Target, a bacterial molybdopterin biosynthesis sulfur carrier protein: MKITVKLFAGFRDNRFKVAEQDVPEAATVSDILTALDISGPELGVALINGRHVPPEHVLVDGETLSLFPKVGGG

Starting antibody Fv: VH: EVQLVQSGAEVKKPGASVKVSCKASGYLSKKDMIHWVRQAPGQGLEWIGGIVYRDGDTFYRRKFQGRVTMTADTSTSTVYMELSSLRSEDTAVYYCARSLRTSGYLDYWGQGTLVTVSS VL: DVQVTQSPSSLSASVGDRVTITCRSSESLVDYRGKNYLSWYLHKPGKAPQLLIYEGSTRASGVPDRFSGSGSGTDFTLTISSLQPEDFATYYCQQQFAFPLTFGQGTKVEIK

Structure prediction before any mutation:
Amino acid sequence: MKITVKLFAGFRDNRFKVAEQDVPEAATVSDILTALDISGPELGVALINGRHVPPEHVLVDGETLSLFPKVGGG
Amino acid sequence: EVQLVQSGAEVKKPGASVKVSCKASGYLSKKDMIHWVRQAPGQGLEWIGGIVYRDGDTFYRRKFQGRVTMTADTSTSTVYMELSSLRSEDTAVYYCARSLRTSGYLDYWGQGTLVTVSS
Amino acid sequence: DVQVTQSPSSLSASVGDRVTITCRSSESLVDYRGKNYLSWYLHKPGKAPQLLIYEGSTRASGVPDRFSGSGSGTDFTLTISSLQPEDFATYYCQQQFAFPLTFGQGTKVEIK
Repeated sequence: MKITVKLFAGFRDNRFKVAEQDVPEAATVSDILTALDISGPELGVALINGRHVPPEHVLVDGETLSLFPKVGGG
Repeated sequence: EVQLVQSGAEVKKPGASVKVSCKASGYLSKKDMIHWVRQAPGQGLEWIGGIVYRDGDTFYRRKFQGRVTMTADTSTSTVYMELSSLRSEDTAVYYCARSLRTSGYLDYWGQGTLVTVSS
Repeated sequence: DVQVTQSPSSLSASVGDRVTITCRSSESLVDYRGKNYLSWYLHKPGKAPQLLIYEGSTRASGVPDRFSGSGSGTDFTLTISSLQPEDFATYYCQQQFAFPLTFGQGTKVEIK
């Protein structure tokens, strides 16, 4: 399935601003973080279509995932 | 501390556009979101949208989608909100306000800009 | 959209009174880490709004101890323990759990 991933602030460094990702069915936000080498402690906020989601959120085809680092420190 | 200083009051006719500026002093606004909130006479606070200052990404409330454009000029530390196709119900005080990234709570506010739309 | 509703819409109170304002959300505002995406503002005519409480219960810098926030999930309360003359204002709650960001309709606090 395909999802759109948007990265913000320092998460863009040596990565991308926006990219489509082909991911397995039942992939989670946590799986995307692992694929991008983003640790749980680095994550400030994950949004799906403007709504806060936990790392265990199961992705749905065509969703937009926005990832923001922690406030202050990243 | 952060100060947000907005441009002066505007009087517009229906169908015109208005562009309100919000200049930040201090360093915090470069990493943050700047939001725009309005209050029409006798009404409560209404969020219009926001812009991620460094990234330029925007989030607009659906009722303003297509009429609002938010931009940032990092060289002048200034954010702009342009609202087009003005109507009399757009008469309001427009505030810019800062949040730390997507925290969404608004800790620093501009002084407000009165926009009056009248024929 | 997430809707937040305040109660009461207005009230009259005397200096020294305890004032309680409630905010109810159409959806839970608490995330998986226990963080509540709810803030409270004070707004006086002719002035910019002022942040009082964020994350449900944390006082913003410079806000007097008489202001406190409580609640979690869908039900939140702002309490002013001893109303002062400068507390005459309209108070708003606001959610940040989902875009669009939304405010309550406001509670006007009038000093008798």

The site includes target strand residues F8, G44 and F68, helical R12, a loop running from G50 to P55, and another holding K70 and V71. VH faces the side with F8, R12 and V71, while VL covers G44 and the G50 to P55 loop. Antibody residues are marked VH or VL, and numbering is sequential along each chain.

All structures and outcomes described here are computed, and none has been measured. Each trial is made on the baseline, the best design so far.

Problem 1. VH changes F to M at position 59, in CDR-H2, where the ring only grazes target F68. How does the variant compare?

Solution. It is inferior by the score, and its placement on the target is uncertain. So light a contact does not readily explain the loss, though the ring may help support its own loop. The baseline stays.

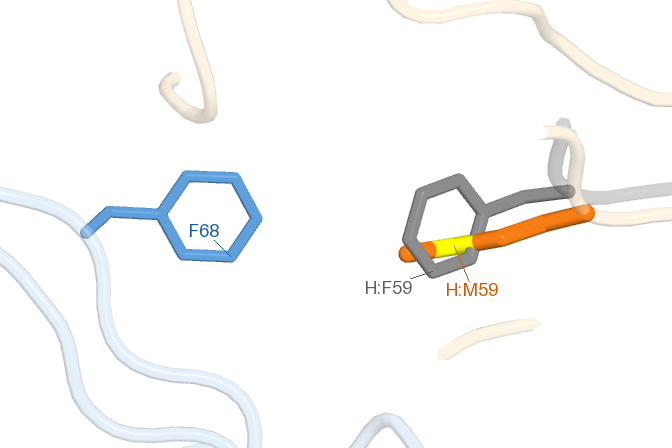
VH F to M at position 59 near target F68, with the old side chain gray, the new one orange and the target's residues blue. In every panel, a dashed line is a polar contact in that particular model; a bond that most other predictions lack is treated as absent in the text.

Problem 2. VL changes Y to G at position 32, in CDR-L1. The tyrosine lies against target P54 and P55. What follows?

Solution. Predicted binding is greatly reduced, and the mutation is dropped. No reliable arrangement of the complex emerges. Aromatic rings fit well against prolines, so glycine probably gives up useful surface and may also loosen the loop.

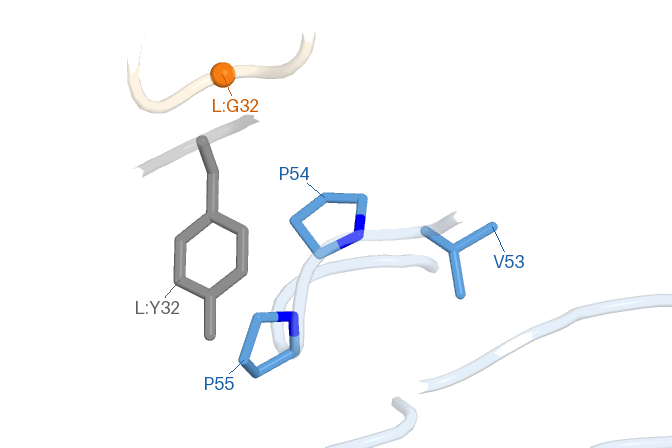
VL Y to G at position 32, with target V53, P54 and P55.

Problem 3. VH changes D to V at position 55, in CDR-H2, and T to N at position 102, in CDR-H3. The aspartate forms a salt bridge with target R12 and a hydrogen bond to the backbone of target A9, while the threonine touches target F68. What is the effect?

Solution. The variant is expected to be a much weaker binder and is set aside. Its contacts cannot be assigned with confidence. Valine cannot reproduce the aspartate's polar bonds, and asparagine is more polar than threonine beside a ring, so either could be responsible.

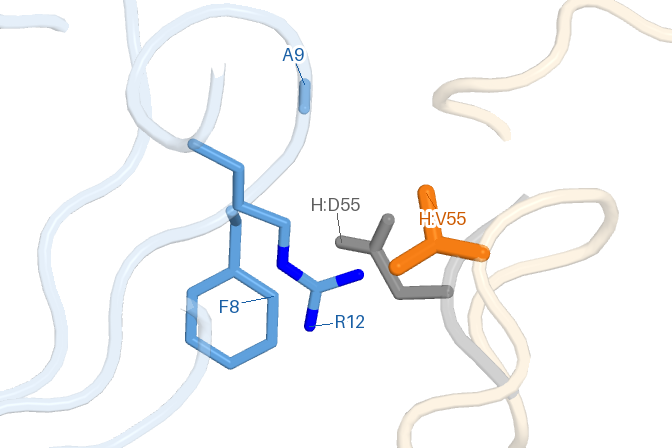
VH D to V at position 55, with target F8, A9 and R12.

Problem 4. VH changes K to Y at position 31, in CDR-H1, and VL changes L to W at position 101, in CDR-L3. Neither old residue touches the target consistently. Does the pair matter?

Solution. Predicted binding is improved, and both mutations enter the baseline. VH Y31 rests against target A9 and V71, and neighbouring VH K30 now reaches target A9. Covering these small nonpolar residues is a plausible benefit. VL W101 makes no lasting contact with the target, but an indirect contribution cannot be excluded.

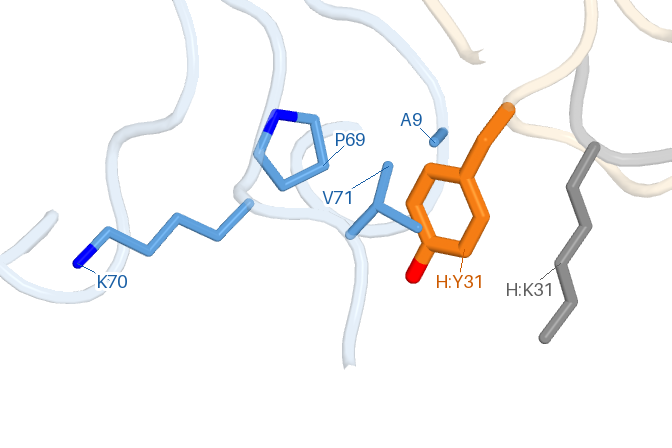
VH K to Y at position 31, with target A9, P69, K70 and V71.

Problem 5. In CDR-L1, VL changes E to Y at position 27 and Y to T at position 37. The glutamate pairs with target R51, and the tyrosine leans on target H52. How does this fare?

Solution. It is far inferior by the score, with no dependable binding geometry, and the baseline holds. Removing the charge opposite target R51 and shortening the side chain beside target H52 could both hurt, and this trial does not separate them.

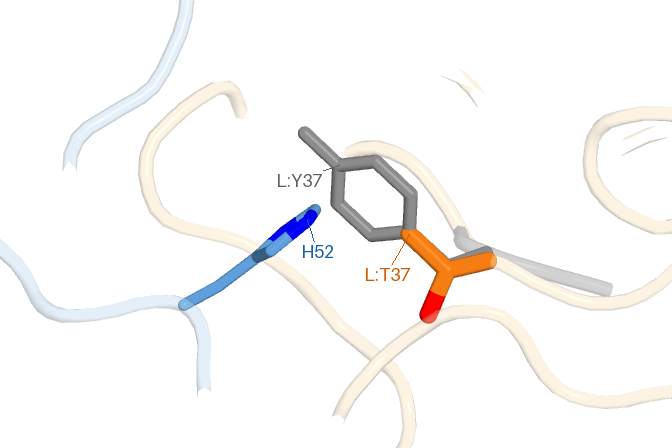
VL Y to T at position 37, with target H52.

Problem 6. VL changes E to D at position 27 and Q to A at position 96, in CDR-L3. The glutamate forms a salt bridge with target R51, and the glutamine's backbone hydrogen bonds to target H52. What happens?

Solution. The variant is expected to be a stronger binder and becomes the baseline. VL D27 keeps the salt bridge, while VL A96 only brushes target H52. Elsewhere, VH D55 gains contact with target F8, and VL F99 with target L47. The smaller side chains may let the antibody settle more closely, though neither can be credited alone.

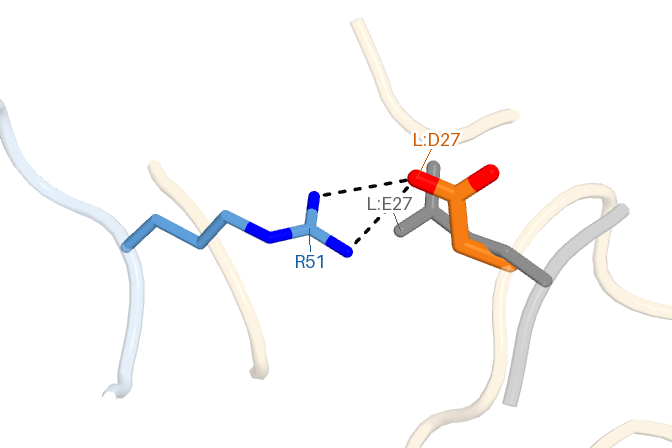
VL E to D at position 27, with target R51.

Problem 7. VH changes Y to E at position 31, and VL changes R to H at position 33, in CDR-L1. The tyrosine touches target V71, and the arginine hydrogen bonds to the backbone of target G44. What results?

Solution. Predicted binding is essentially unchanged, so the baseline is kept. VH E31 scarcely reaches target V71, VL H33 has no regular partner, and VH V52 and D55 lose contact with target F8. These losses do not explain the level outcome, which suggests that neither old side chain is indispensable.

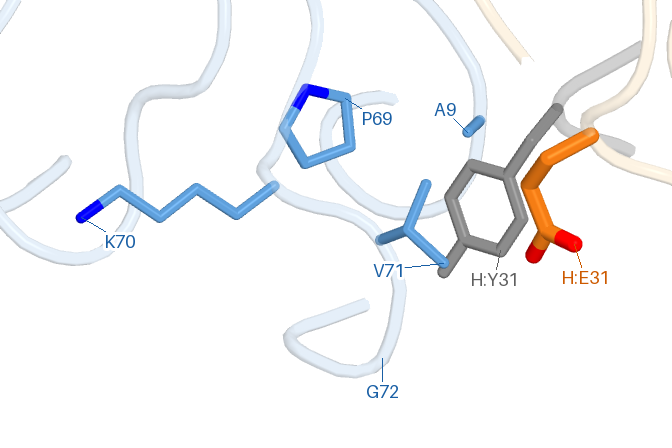
VH Y to E at position 31, with target A9 and P69 through G72.

Problem 8. VL changes Y to Q at position 37 and F to L at position 97, in CDR-L3. Both rings touch target H52. The phenylalanine also meets target R51 and shares a backbone hydrogen bond with target H52. How does the pair rank?

Solution. By the score it is far inferior, and it is discarded. The prediction settles on no clear placement. Losing both rings probably strips away the flat surfaces that enclose the target histidine.

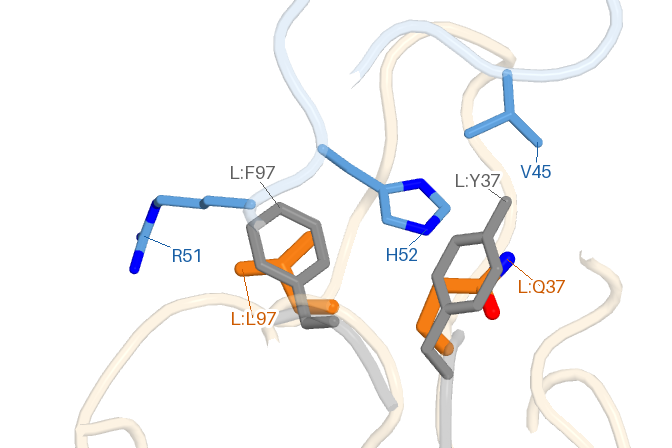
VL F to L at position 97 and Y to Q at position 37, with target V45, R51 and H52.

Problem 9. In CDR-L3, VL changes A to S at position 98 and F to S at position 99. The alanine touches target R51. The phenylalanine covers target L47 and G50 and bonds to the latter, backbone to backbone. What do the serines do?

Solution. They reduce predicted binding and are not kept. VL S98 still touches target R51, and VL S99 retains its contact and bond with target G50, but no longer reaches target L47. That lost hydrophobic cover is the likely cost, although VH T102 gains contact with target V45.

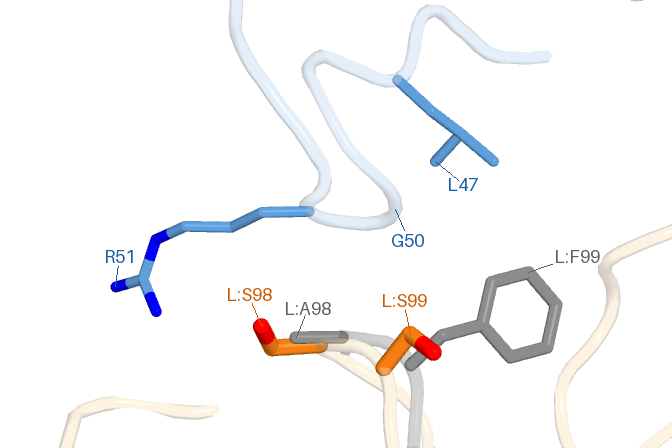
VL F to S at position 99 and A to S at position 98, with target L47, G50 and R51.

Problem 10. VL changes Y to T at position 37 and A to Y at position 98. The old residues sit against target H52 and R51, respectively. What is predicted?

Solution. A much weaker binder is expected, and the baseline stands. There is no trustworthy model of the new contacts. Tyrosine may crowd the target loop, but VL T37 also appeared in the large loss of trial 5 and could account for this one.

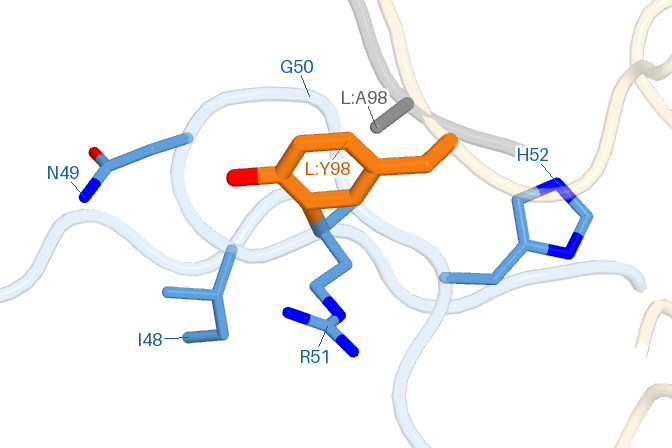
VL A to Y at position 98, with target I48 through H52.

Problem 11. VL changes R to P at position 33, where arginine hydrogen bonds to the backbone of target G44. How does proline compare?

Solution. Predicted binding is sharply reduced, so arginine stays. Proline makes no sustained contact with the target, although VH Y31 picks up target P69. Histidine also lost the hydrogen bond in trial 7 with no net penalty, so the likelier cause is proline's constrained backbone distorting CDR-L1.

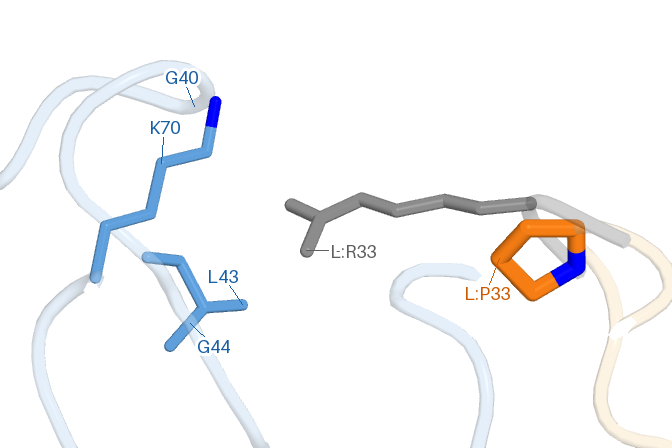
VL R to P at position 33, with target G40, L43, G44 and K70.

Problem 12. VL changes Y to H at position 37 and A back to Q at position 96. The tyrosine rests on target H52, which the alanine only skims. Where does this variant fall?

Solution. It is inferior by the score and is left behind. VL H37 still meets target H52, and VL Q96 regains its backbone hydrogen bond there. However, VH D55 loses target F8 and VH R101 loses target F68. The bulkier glutamine may shift how the Fv sits, outweighing the restored bond, though the histidine could contribute.

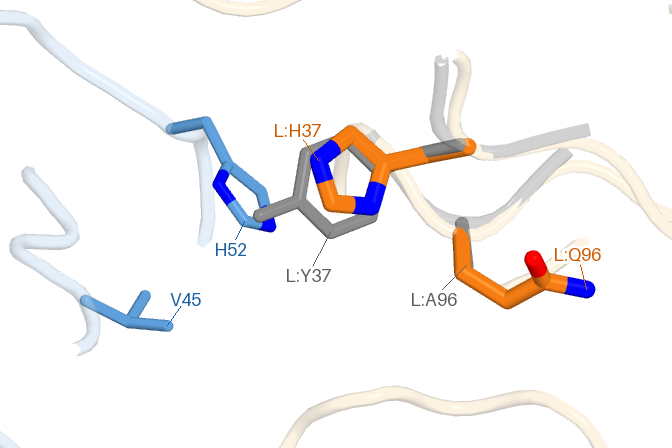
VL Y to H at position 37 and A to Q at position 96, with target V45 and H52.

Problem 13. VH changes R to F at position 101, in CDR-H3. The arginine lies along target F68, K70 and V71. What does the exchange do?

Solution. Predicted binding is greatly improved, and this becomes the baseline. VH F101 nestles against target A9, F68 and P69, while VH T102 trades target F68 for target G44, V45 and V71. This single mutation earns the credit. A ring probably suits the largely nonpolar patch better than a positive charge close to target K70.

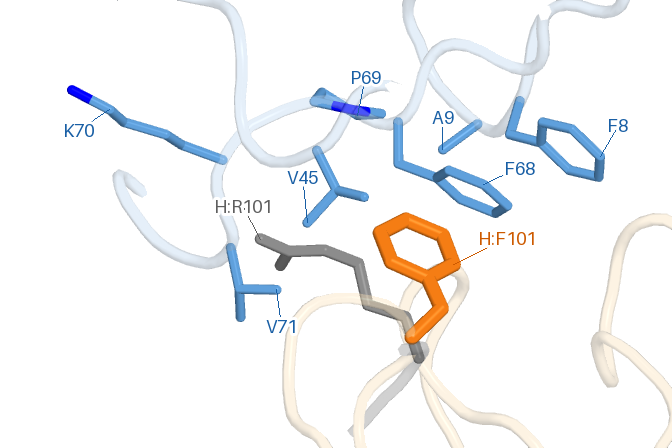
VH R to F at position 101, with target F8, A9, V45 and F68 through V71.

Problem 14. VL changes Y to R at position 32 and Y to W at position 37. The first tyrosine covers target P54 and P55, and the second touches target H52. What is the outcome?

Solution. The variant is expected to be a weaker binder, so both tyrosines remain. VL R32 keeps target P54 and forms a salt bridge with target E56, but loses target P55. VL W37 still touches target H52. VL R33 loses its bonds to the backbone of target L43 and G44, along with its proximity to the like charge of target K70. The new salt bridge apparently does not repay the disturbance to CDR-L1.

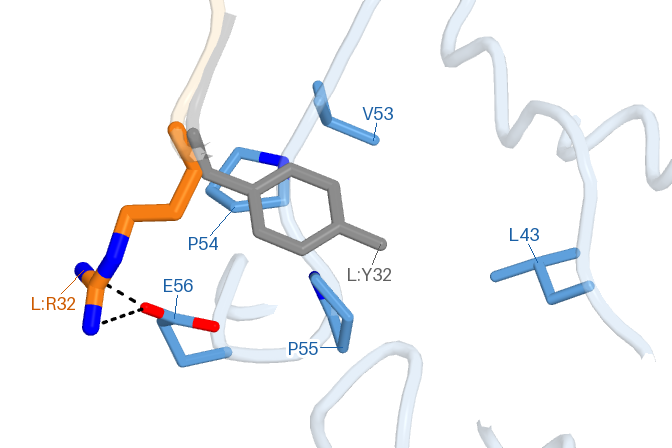
VL Y to R at position 32, with target L43 and V53 through E56.

Problem 15. VH changes D to A at position 55, and VL changes Y to M at position 32. The aspartate touches target F8 and bonds with target A9 and R12, while the tyrosine lies over target P54 and P55. How does the design respond?

Solution. Its predicted binding is reduced, and neither mutation is retained. VL M32 keeps both proline contacts, whereas VH A55 keeps only target F8. The missing salt bridge and hydrogen bond are the likeliest cause, though methionine may also fit less well than a ring.

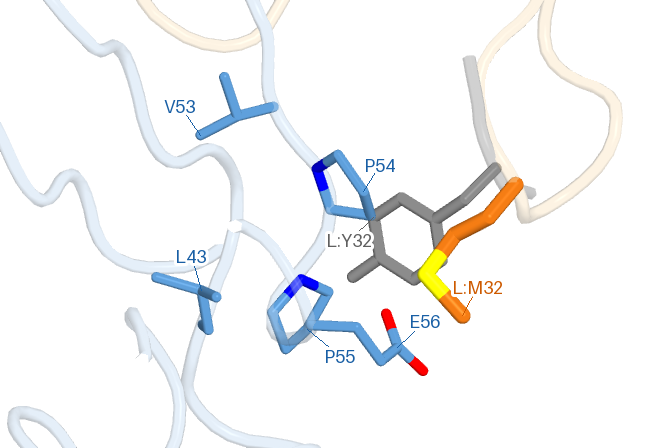
VL Y to M at position 32, with target L43 and V53 through E56.

Problem 16. VH changes F to P at position 101, and VL changes R to Q at position 33. The ring contacts target A9, F68 and P69. The arginine bonds to the backbone of target L43 and G44, near positively charged target K70. What is the net effect?

Solution. The pair is inferior by the score, leaving the baseline in place. VH P101 touches only target F68, and VL Q33 has no stable contact. VH Y31 now reaches target A9 and P69, but this seems too little to replace the ring and the hydrogen bonds.

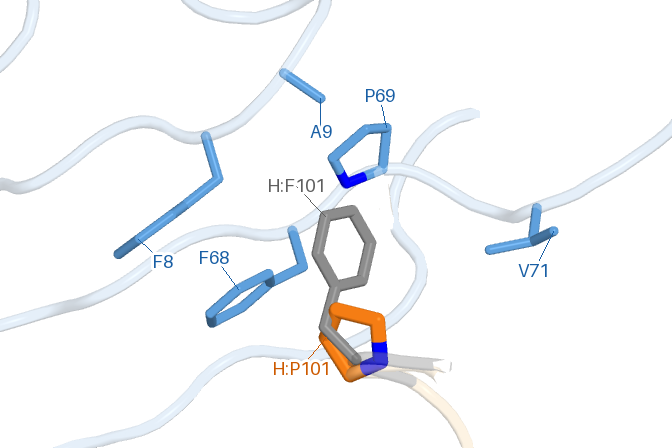
VH F to P at position 101, with target F8, A9, F68, P69 and V71.

Problem 17. VH changes K to M at position 30, in CDR-H1, and VL changes Y to H at position 37. The lysine touches target A9, and the tyrosine target H52. How does this compare?

Solution. It is about level by the score, and the baseline is retained. Both new residues keep the old contacts, so they appear to be adequate substitutes. This points to VL Q96 as the liability in trial 12, unless the changes in VH mask a cost of histidine.

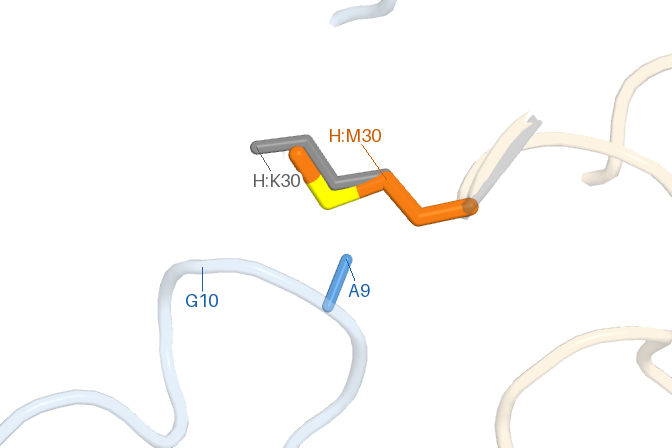
VH K to M at position 30, with target A9 and G10.

The best design is that of trial 13, far superior to the start by the score and with a confidently predicted interface. It carries VH Y31 and F101 and VL D27, A96 and W101.

Final design: VH: EVQLVQSGAEVKKPGASVKVSCKASGYLSKYDMIHWVRQAPGQGLEWIGGIVYRDGDTFYRRKFQGRVTMTADTSTSTVYMELSSLRSEDTAVYYCARSLFTSGYLDYWGQGTLVTVSS VL: DVQVTQSPSSLSASVGDRVTITCRSSDSLVDYRGKNYLSWYLHKPGKAPQLLIYEGSTRASGVPDRFSGSGSGTDFTLTISSLQPEDFATYYCQQAFAFPWTFGQGTKVEIK

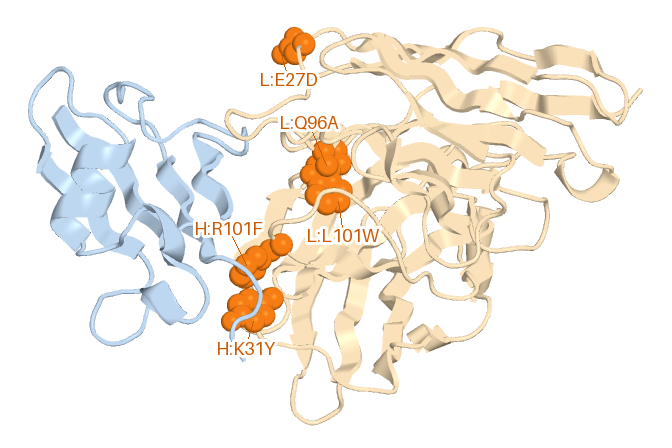
The final complex, with the target pale blue, the antibody pale orange and side chains that differ from the start as orange spheres.

The predictions most clearly favor a hydrophobic ring at VH position 101, against target A9, F68 and P69. They also favor acids facing the target's arginines: VH D55, alongside the untested VH D57, at target R12, and VL D27 at target R51.

Along the target's G50 to P55 loop, they favor aromatic cover: VL Y32 on the prolines, VL F97 and a tyrosine or perhaps histidine at VL position 37 around target H52, and VL F99 over target L47 and G50. Alanine appears to suit VL positions 96 and 98, while VH positions 30 and 31 seem more tolerant. Most of these preferences are inferred from paired mutations.

The predictions argue against glycine at VL position 32, proline at VL position 33, methionine at VH position 59, removing the acids, and trading interface rings for small polar side chains.